Target, Immunity protein 8 from Burkholderiaceae: MKVEAKTFDSIEIEDPLDDFRPADISNFGTWIRVGIGTSGSPAADNFEILVCTPTWLDSYIEGEKDGAAWGRHMLIVSHYDVDQIKRAVERLVSRCGSDDWVSTAQKIARFAHWEFEDYAA

Starting binder, a nanobody (VHH): QVQLVESGGGMVQPGGSLRLSCAASGFRVFFFPMHWVRRAPGKGPEWVSTIRFFGGSTYYADSVKGRFTISRDNAKNTLYLQMNSLKPEDTALYYCAKESLLQPPSPPSIAYWGQGTQVTVSS

Structure prediction before any mutation:
């Protein structure tokens, strides 16, 4: 099936994502919410992705007790560029199509937090 | 708007237990580091406990380690602090706080918190 990213929203930022610019484009982290579903249908599931830079991530890891953190649900970028972030997500999603929605969503869930991730039969 | 409302405080004798709640709105607690901070009479704020997003790593000040447990309920969008073996020195106004991820992890200079809930431990 053909799948697409339909919406991009911020979780923490009150302004529209397209209007946001972090104070330091080389040192930021933020959760985004992406609506993903089949092409030609308005239906979409929510997927969350932590977009962060290596410098932000280094500081985050330093705060961990054991000096290690699992990198699930992350998109690591060199700097903040909302159009490049959207294109990276769209490219990933376009490669995740499968025979049905659950199989497709499970492929996407390798990279993003799927809202139903823990509802497997 | 981000709002945090603390509750569950009260008066308790030494050795007693309380469970504090922090009801959150305007964001999901699952996605952000959350903290408990307390302010004792005549003193500045003291960090008590942290729960980090995803994976749930928890951290405690030495003065409360082994006695307090931080947790969250994502369905209720609520943070908790279970306080056991309470001592008179635990008497304080307790706040929950949300840490922003937009800046590097650092002491919360832009954290949101509510009015707090009073805990009083005395005979």
């Amino acid at each position: 099936m053909k799948v697409e990213a339909k919406t991009f929203d911020s979780i923490e930022i009150e302004d529209p994502l397209d209007d946001f610019r972090p104070a330091d484009i080389s040192n930021f982290g933020t959760w985004i919410r992406v609506g993903i579903g089949t092409s030609g249908s308005p239906a979409a599931d929510n997927f969350e992705i932590l977009v962060c830079t290596p410098t932000w991530l280094d500081s985050y890891i330093e705060g961990e007790k054991d000096g290690a953190a699992w990198g699930r649900h992350m998109l690591i970028v060199s700097h903040y560029d909302v159009d490049q972030i959207k294109r990276a997500v769209e490219r990933l999603v376009s490669r995740c199509g499968s025979d049905d929605w659950v199989s497709t969503a499970q492929k996407i869930a390798r990279f993003a937090h799927w809202e139903f991730e823990d509802y497997a039969a | 708007q981000v709002q945090l409302v603390e509750s569950g405080g009260g008066m308790v004798q030494p050795g007693g237990s309380l469970r504090l709640s922090c009801a959150a709105s305007g964001f999901r607690v699952f996605f952000f580091p959350m903290h408990w901070v307390r302010r004792a009479p005549g003193k500045g704020p003291e960090w008590v406990s942290t729960i980090r997003f995803f994976g749930g790593s928890t951290y405690y000040a030495d003065s409360v380690k082994g006695r307090f447990t931080i947790s969250r309920d994502n369905a209720k969008n609520t943070l908790y602090l279970q306080m056991n073996s309470l001592k008179p020195e635990d008497t304080a106004l307790y706040y929950c706080a949300k840490e922003s991820l937009l800046q590097p992890p650092s002491p919360p200079s832009i954290a949101y918190w509510g009015q707090g809930t009073q805990v009083t431990v005395s005979s």

The site on the target combined nonpolar and aromatic residues, including I11, W31, L50, W56 and Y60, with the acidic side chains of E12, E48 and E64. In the starting model, the binder's CDR1 lay against target I11 and W31, CDR2 covered the helical residue Y60 and the loop bearing E64 and K65, and CDR3 reached E12, I13 and W56.

All structures and binding outcomes described here were computed, and none was measured. Residues are numbered sequentially along each chain, not by an antibody scheme. Every substitution was made in the binder, and each round was compared with the parent sequence, meaning the best design up to that point.

In round 1, F31->N and R52->H together greatly reduced predicted binding. In the parent sequence, F31 of CDR1 had rested against target I11, W31 and E48, while R52 of CDR2 had formed a salt bridge with target E64 and a hydrogen bond to the backbone of Y60. The variant could not be placed reliably on the target. Asparagine offers little nonpolar surface, and histidine is shorter than arginine and mostly uncharged, so either substitution could have contributed.

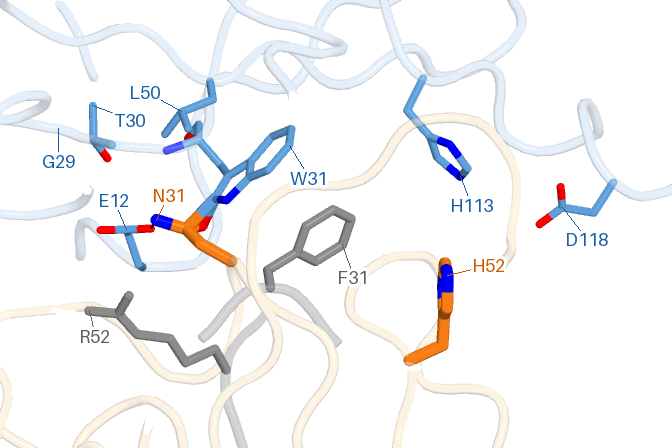
F31->N and R52->H, with old side chains in gray, new ones in orange and target residues, including E12, W31 and H113, in blue. These views use one predicted model apiece and draw its polar contacts as dashes; the discussion ignores those that don't recur across predictions.

Round 2 introduced P33->D in CDR1, and predicted binding was improved. The proline had made no steady contact, whereas the aspartate formed a hydrogen bond with target Y60, plausibly because a carboxylate is a good acceptor for a tyrosine hydroxyl. Hydrogen bonds also appeared between binder R52 and the backbone of target G63, and between the backbone of binder F53 and target Y60. D33 was carried forward.

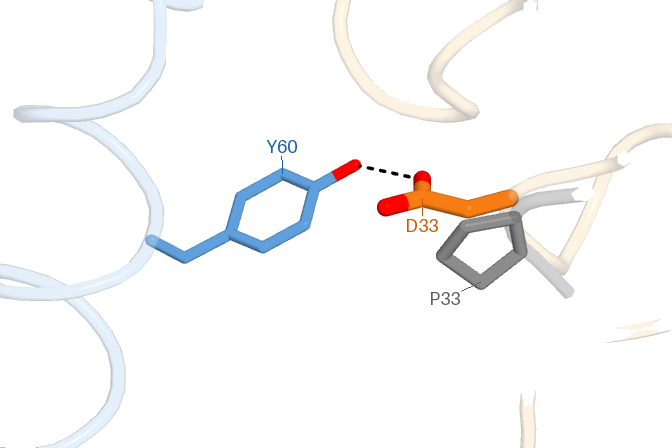
P33->D shown with target Y60.

With L101->A in round 3, predicted binding was reduced. This CDR3 position kept its backbone hydrogen bond to target E12, but no longer packed against target W56. The methyl group of alanine was probably too short to cover the indole ring as leucine had, and L101 was retained.

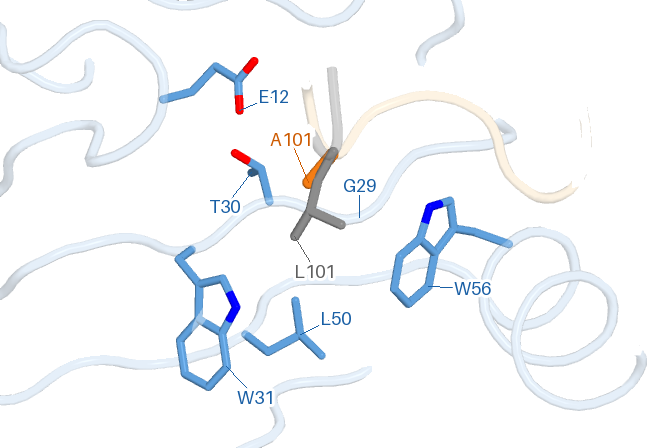
L101->A among target residues including E12, T30 and W56.

The CDR2 substitution S57->E, tested in round 4, sharply reduced predicted binding. Serine had been hydrogen-bonded to target E64, and no dependable model of the complex emerged with glutamate. A likely explanation is that a small hydrogen-bond donor had been exchanged for a longer, negatively charged group beside another carboxylate.

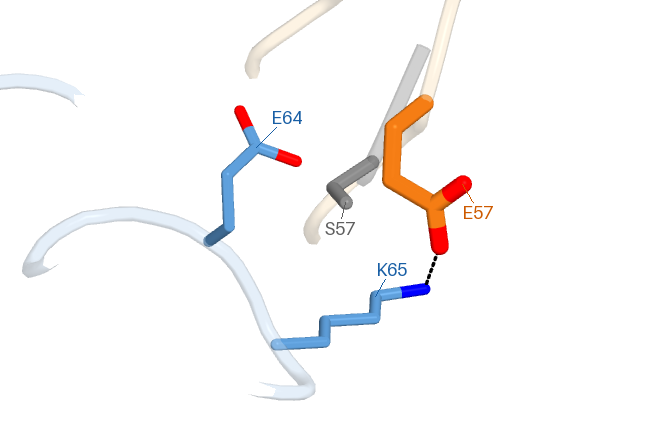
S57->E beside target E64 and K65.

Round 5 paired G55->S in CDR2 with S100->P in CDR3 and improved predicted binding. Binder S55 gained a hydrogen bond to target E64, where glycine had made no lasting contact. P100 only grazed target E12, giving up the serine's hydrogen bond, and the salt bridge from binder K98 to E12 also disappeared. In exchange, the backbone of binder L102 bonded to E12, and binder L101 settled against target T30. The added hydroxyl, a loop stiffened by proline, or both may have helped, and both substitutions entered the parent sequence.

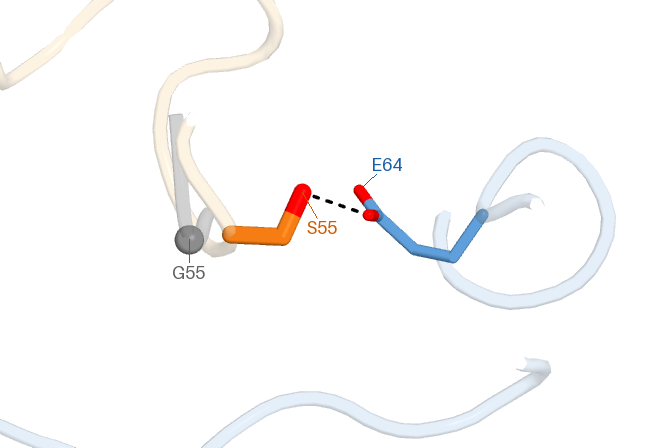
G55->S shown with target E64.

Predicted binding was essentially unchanged by P108->D in round 6. The CDR3 proline had not engaged the target, while the aspartate lay against target E14, bringing like charges close together. Binder P104 also gained contact with target A23. The extra packing may have offset the repulsion, and the substitution was not kept.

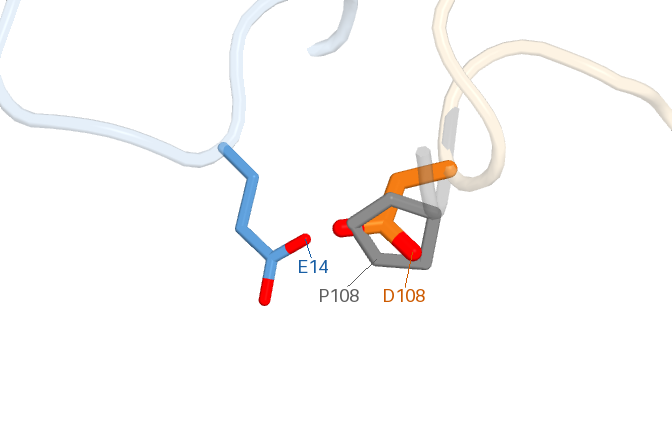
P108->D shown with target E14.

In round 7, R28->Y in CDR1 and Y59->Q in CDR2 left predicted binding about the same. Binder Y28 packed against target H113, which the arginine had only brushed. Q59, however, lost the tyrosine's packing on target K65 and its hydrogen bonds to the backbone of G63 and K65. Other contacts were traded as well: binder F30 met target H113, for example, while binder N74 lost a hydrogen bond to target D118. Gains and losses may have cancelled, and neither substitution was adopted.

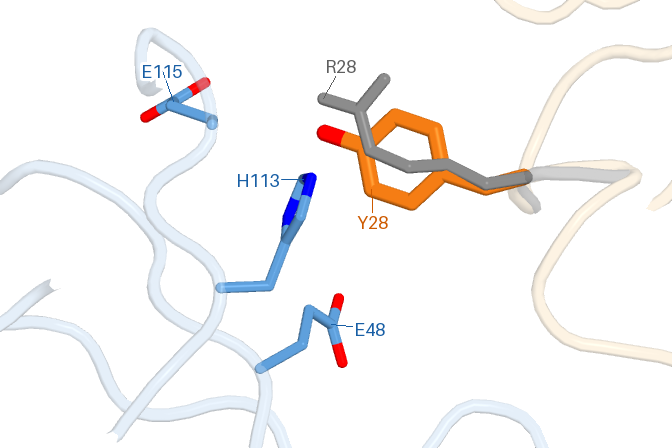
R28->Y near target E48, H113 and E115.

Round 8 combined F32->E in CDR1 with P107->R in CDR3, and predicted binding was greatly reduced. F32 had nestled against target I11, E12 and W31, whereas the glutamate lost that packing and set a negative charge near E12. Unlike the proline, binder R107 hydrogen-bonded to the backbone of target S10, I11 and I13 and lay against E14, but this did not rescue the variant. F32->E was the more plausible cause, although it was not tested alone.

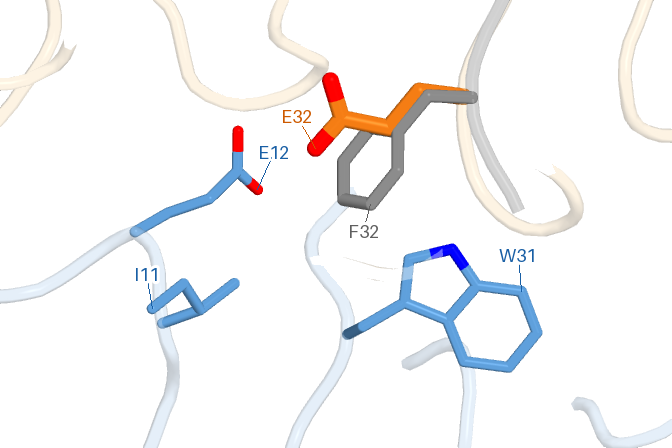
F32->E with target I11, E12 and W31.

A large reduction in predicted binding followed L101->P in round 9. The leucine had packed against target T30 and W56 while its backbone bonded to target E12, and the proline variant had no well-defined placement. Proline lacks a backbone amide hydrogen and restricts the shape of a loop, so it may have disrupted both the hydrogen bond and the packing.

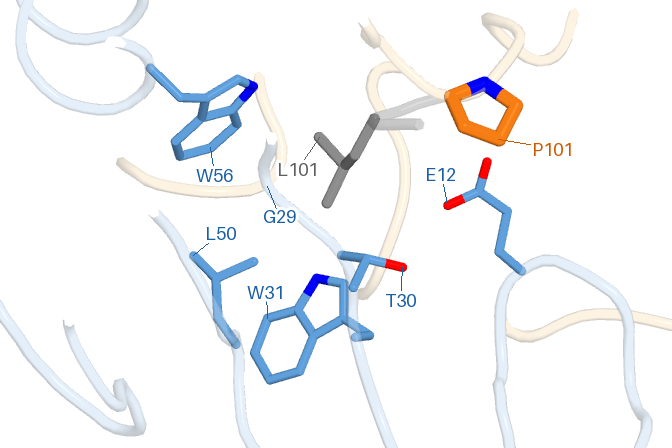
L101->P among target residues including E12, T30 and W56.

In round 10, R52->L and L102->D strongly reduced predicted binding, and the position of the bound nanobody became uncertain. Leucine could not supply the arginine's salt bridge to target E64 or its hydrogen bonds to Y60. In CDR3, L102 had occupied a largely nonpolar patch involving target I13, F20, F28 and T30, where burying an aspartate would be expected to be costly. This round alone could not separate the two effects.

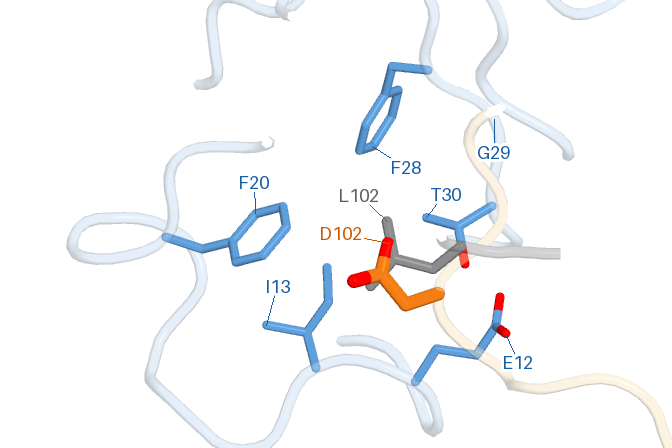
L102->D, with the variant laid onto the pose of the parent sequence, near target I13, F20, F28 and T30.

Removing a CDR1 side chain through R28->G in round 11 left predicted binding effectively unchanged. The arginine had formed a salt bridge with target E48 in the starting model, but in the parent sequence it only skimmed target H113. Glycine made no stable contact, which suggested that this side chain was contributing little. The parent sequence stayed as it was.

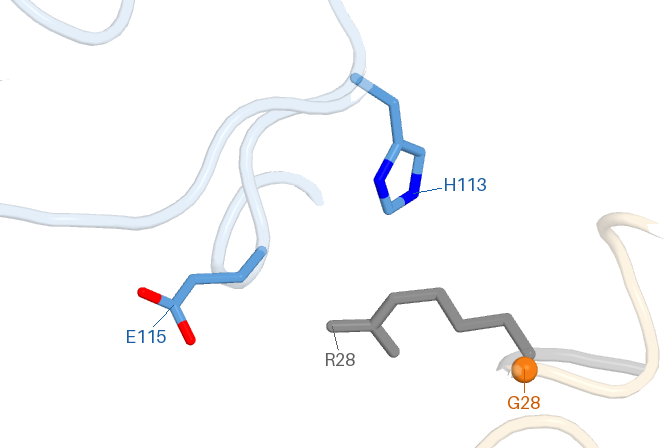
R28->G near target H113 and E115.

Round 12 brought together R52->L and P107->R, with no appreciable change in predicted binding. Binder L52 made only glancing contact with target Y60, G63 and E64, and the arginine's salt bridge and hydrogen bonds were gone. Binder R107 bonded to the backbone of target I11 and packed along I11, E12 and E14. Either these contacts compensated, or R52 mattered less than its interactions implied. The pair was not kept, but its tolerance pointed toward F32->E and L102->D as the main liabilities in rounds 8 and 10.

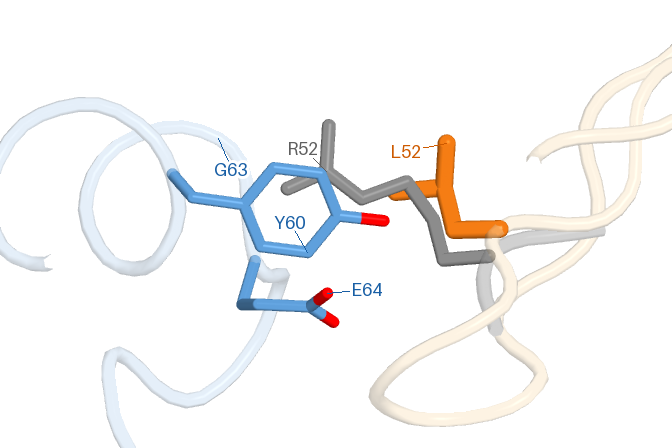
R52->L with target Y60, G63 and E64.

Predicted binding was greatly reduced in round 13 by F54->V in CDR2 and S106->D in CDR3. F54 had lain against target L50, L57, Y60, A69 and M74, whereas S106 had no consistent partner. The variant yielded no trustworthy arrangement of the complex. The short, branched valine may have filled this hydrophobic patch poorly, or the aspartate may have been unfavorable near an acidic target.

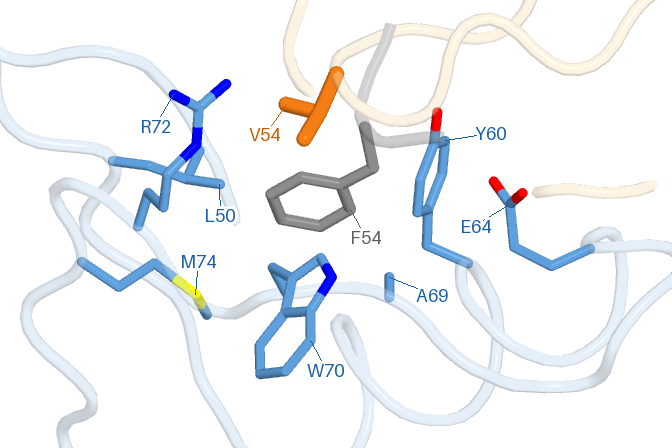
F54->V, with the variant superimposed on the pose of the parent sequence, near target L50, Y60, A69 and M74.

Round 14 tested L101->Y, which severely reduced predicted binding. No reliable binding geometry was obtained, so the fate of the leucine's contacts with target E12, T30 and W56 could not be followed. Taken with the alanine and proline variants, the result suggested that this position depended on shape, with a rigid phenol ring fitting less well than a medium-sized aliphatic chain.

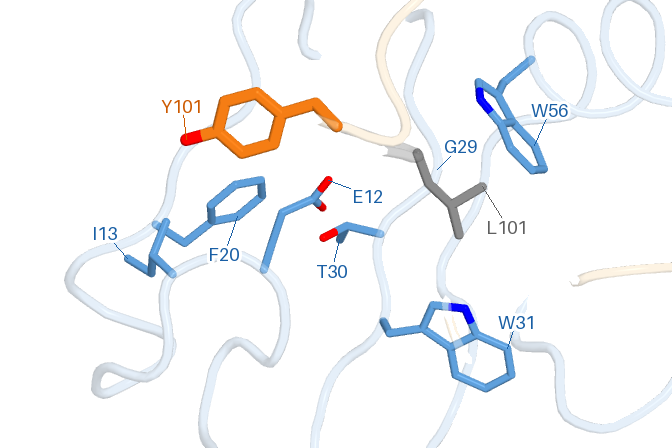
L101->Y among target residues including E12, T30, W31 and W56.

When L101->P was combined with P107->E in round 15, predicted binding was again greatly reduced. Neither new CDR3 residue held a contact with the target, so the leucine's packing and its backbone bond to target E12 were lost without local replacement. The nanobody shifted, and binder F32 came away from target E12 and W31. Since L101->P alone had caused a large reduction, it was probably sufficient to explain this one.

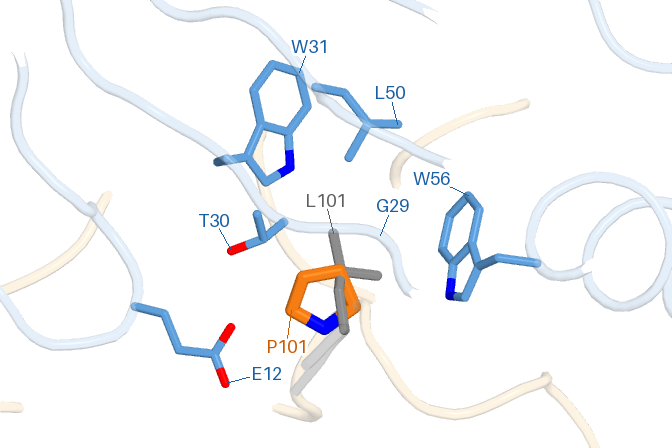
L101->P with target residues including E12, W31 and W56.

In round 16, F54->L improved predicted binding. The CDR2 leucine still packed against target Y60, A69 and M74, but no longer against L50 or L57. Binder R52 also lost a hydrogen bond to target Y60, and binder L101 its contact with target T30, so the contacts did not explain the gain. Leucine may simply have been easier to accommodate than the aromatic ring. L54 became part of the parent sequence.

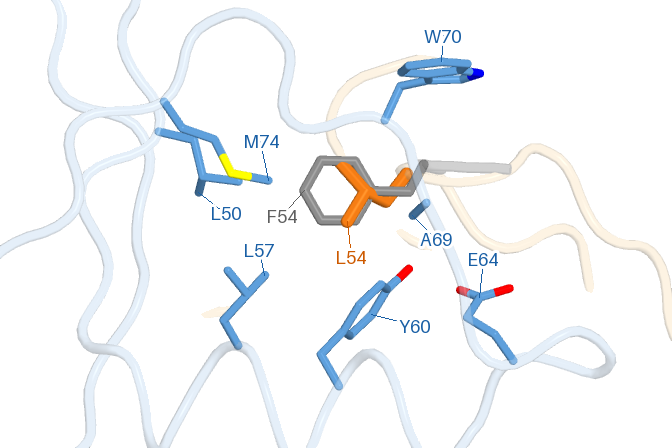
F54->L among target residues including L50, L57, Y60, A69 and M74.

Round 17 introduced D33->W in CDR1, and predicted binding was sharply reduced. The aspartate had both packed against and hydrogen-bonded to target Y60, which the tryptophan scarcely touched. The nanobody moved, separating binder F32 from target W31 and taking binder L54 away from target A69 and M74 toward W31. The indole was probably too bulky for a position suited to a small hydrogen-bond acceptor, and D33 was retained.

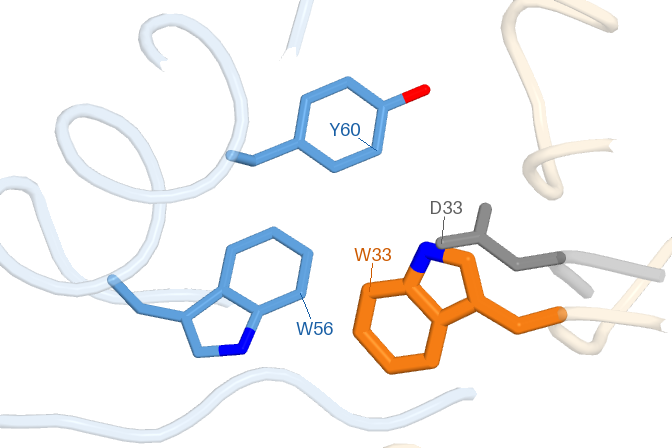
D33->W with target W56 and Y60.

The best design overall was the variant from round 16, which carried P33->D, F54->L, G55->S and S100->P. Its predicted binding was greatly improved over that of the starting binder, although its interface was modelled with only moderate confidence.

Final binder sequence: QVQLVESGGGMVQPGGSLRLSCAASGFRVFFFDMHWVRRAPGKGPEWVSTIRFLSGSTYYADSVKGRFTISRDNAKNTLYLQMNSLKPEDTALYYCAKEPLLQPPSPPSIAYWGQGTQVTVSS

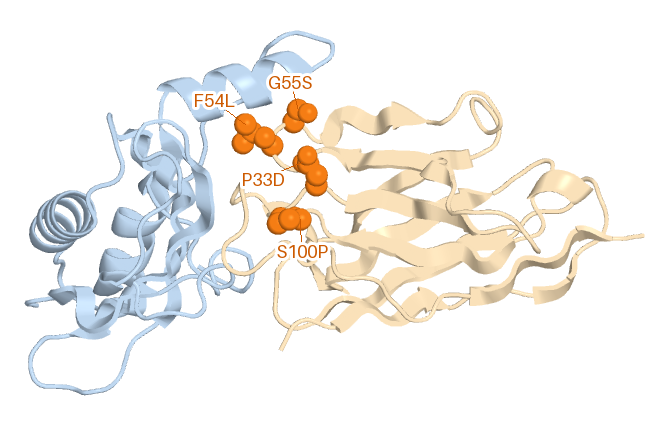
The whole final complex, with the target in pale blue, the binder in pale orange and side chains that differ from the start as orange spheres.

Taken together, the predictions favored a binder that covered the target's nonpolar patches with well-fitted hydrophobic side chains. The aromatic binder residues F31, F32 and F53 gathered around target W31, and binder L102 lay against target I13 and F20. Leucine was preferred to phenylalanine at binder position 54, facing target Y60, A69 and M74, and to alanine, proline or tyrosine at position 101. The backbone of binder L101 and L102 also held CDR3 to target E12.

Around these patches, the predictions favored small polar side chains: aspartate at binder position 33 for target Y60, and serine at 57 for target E64. Binder S55 also bonded to E64, but was assessed only together with P100. Binder R52 and Y59 engaged the target from Y60 to K65, yet each could be replaced without net loss alongside another substitution, and the side chain at binder position 28 appeared dispensable. The changes to avoid, according to the models, were tryptophan at binder position 33, the tested replacements of L101, and an acidic residue at 57. Evidence from paired substitutions also argued against acidic residues at binder positions 32 and 102, where they would face nonpolar surface and the negative charge of target E12.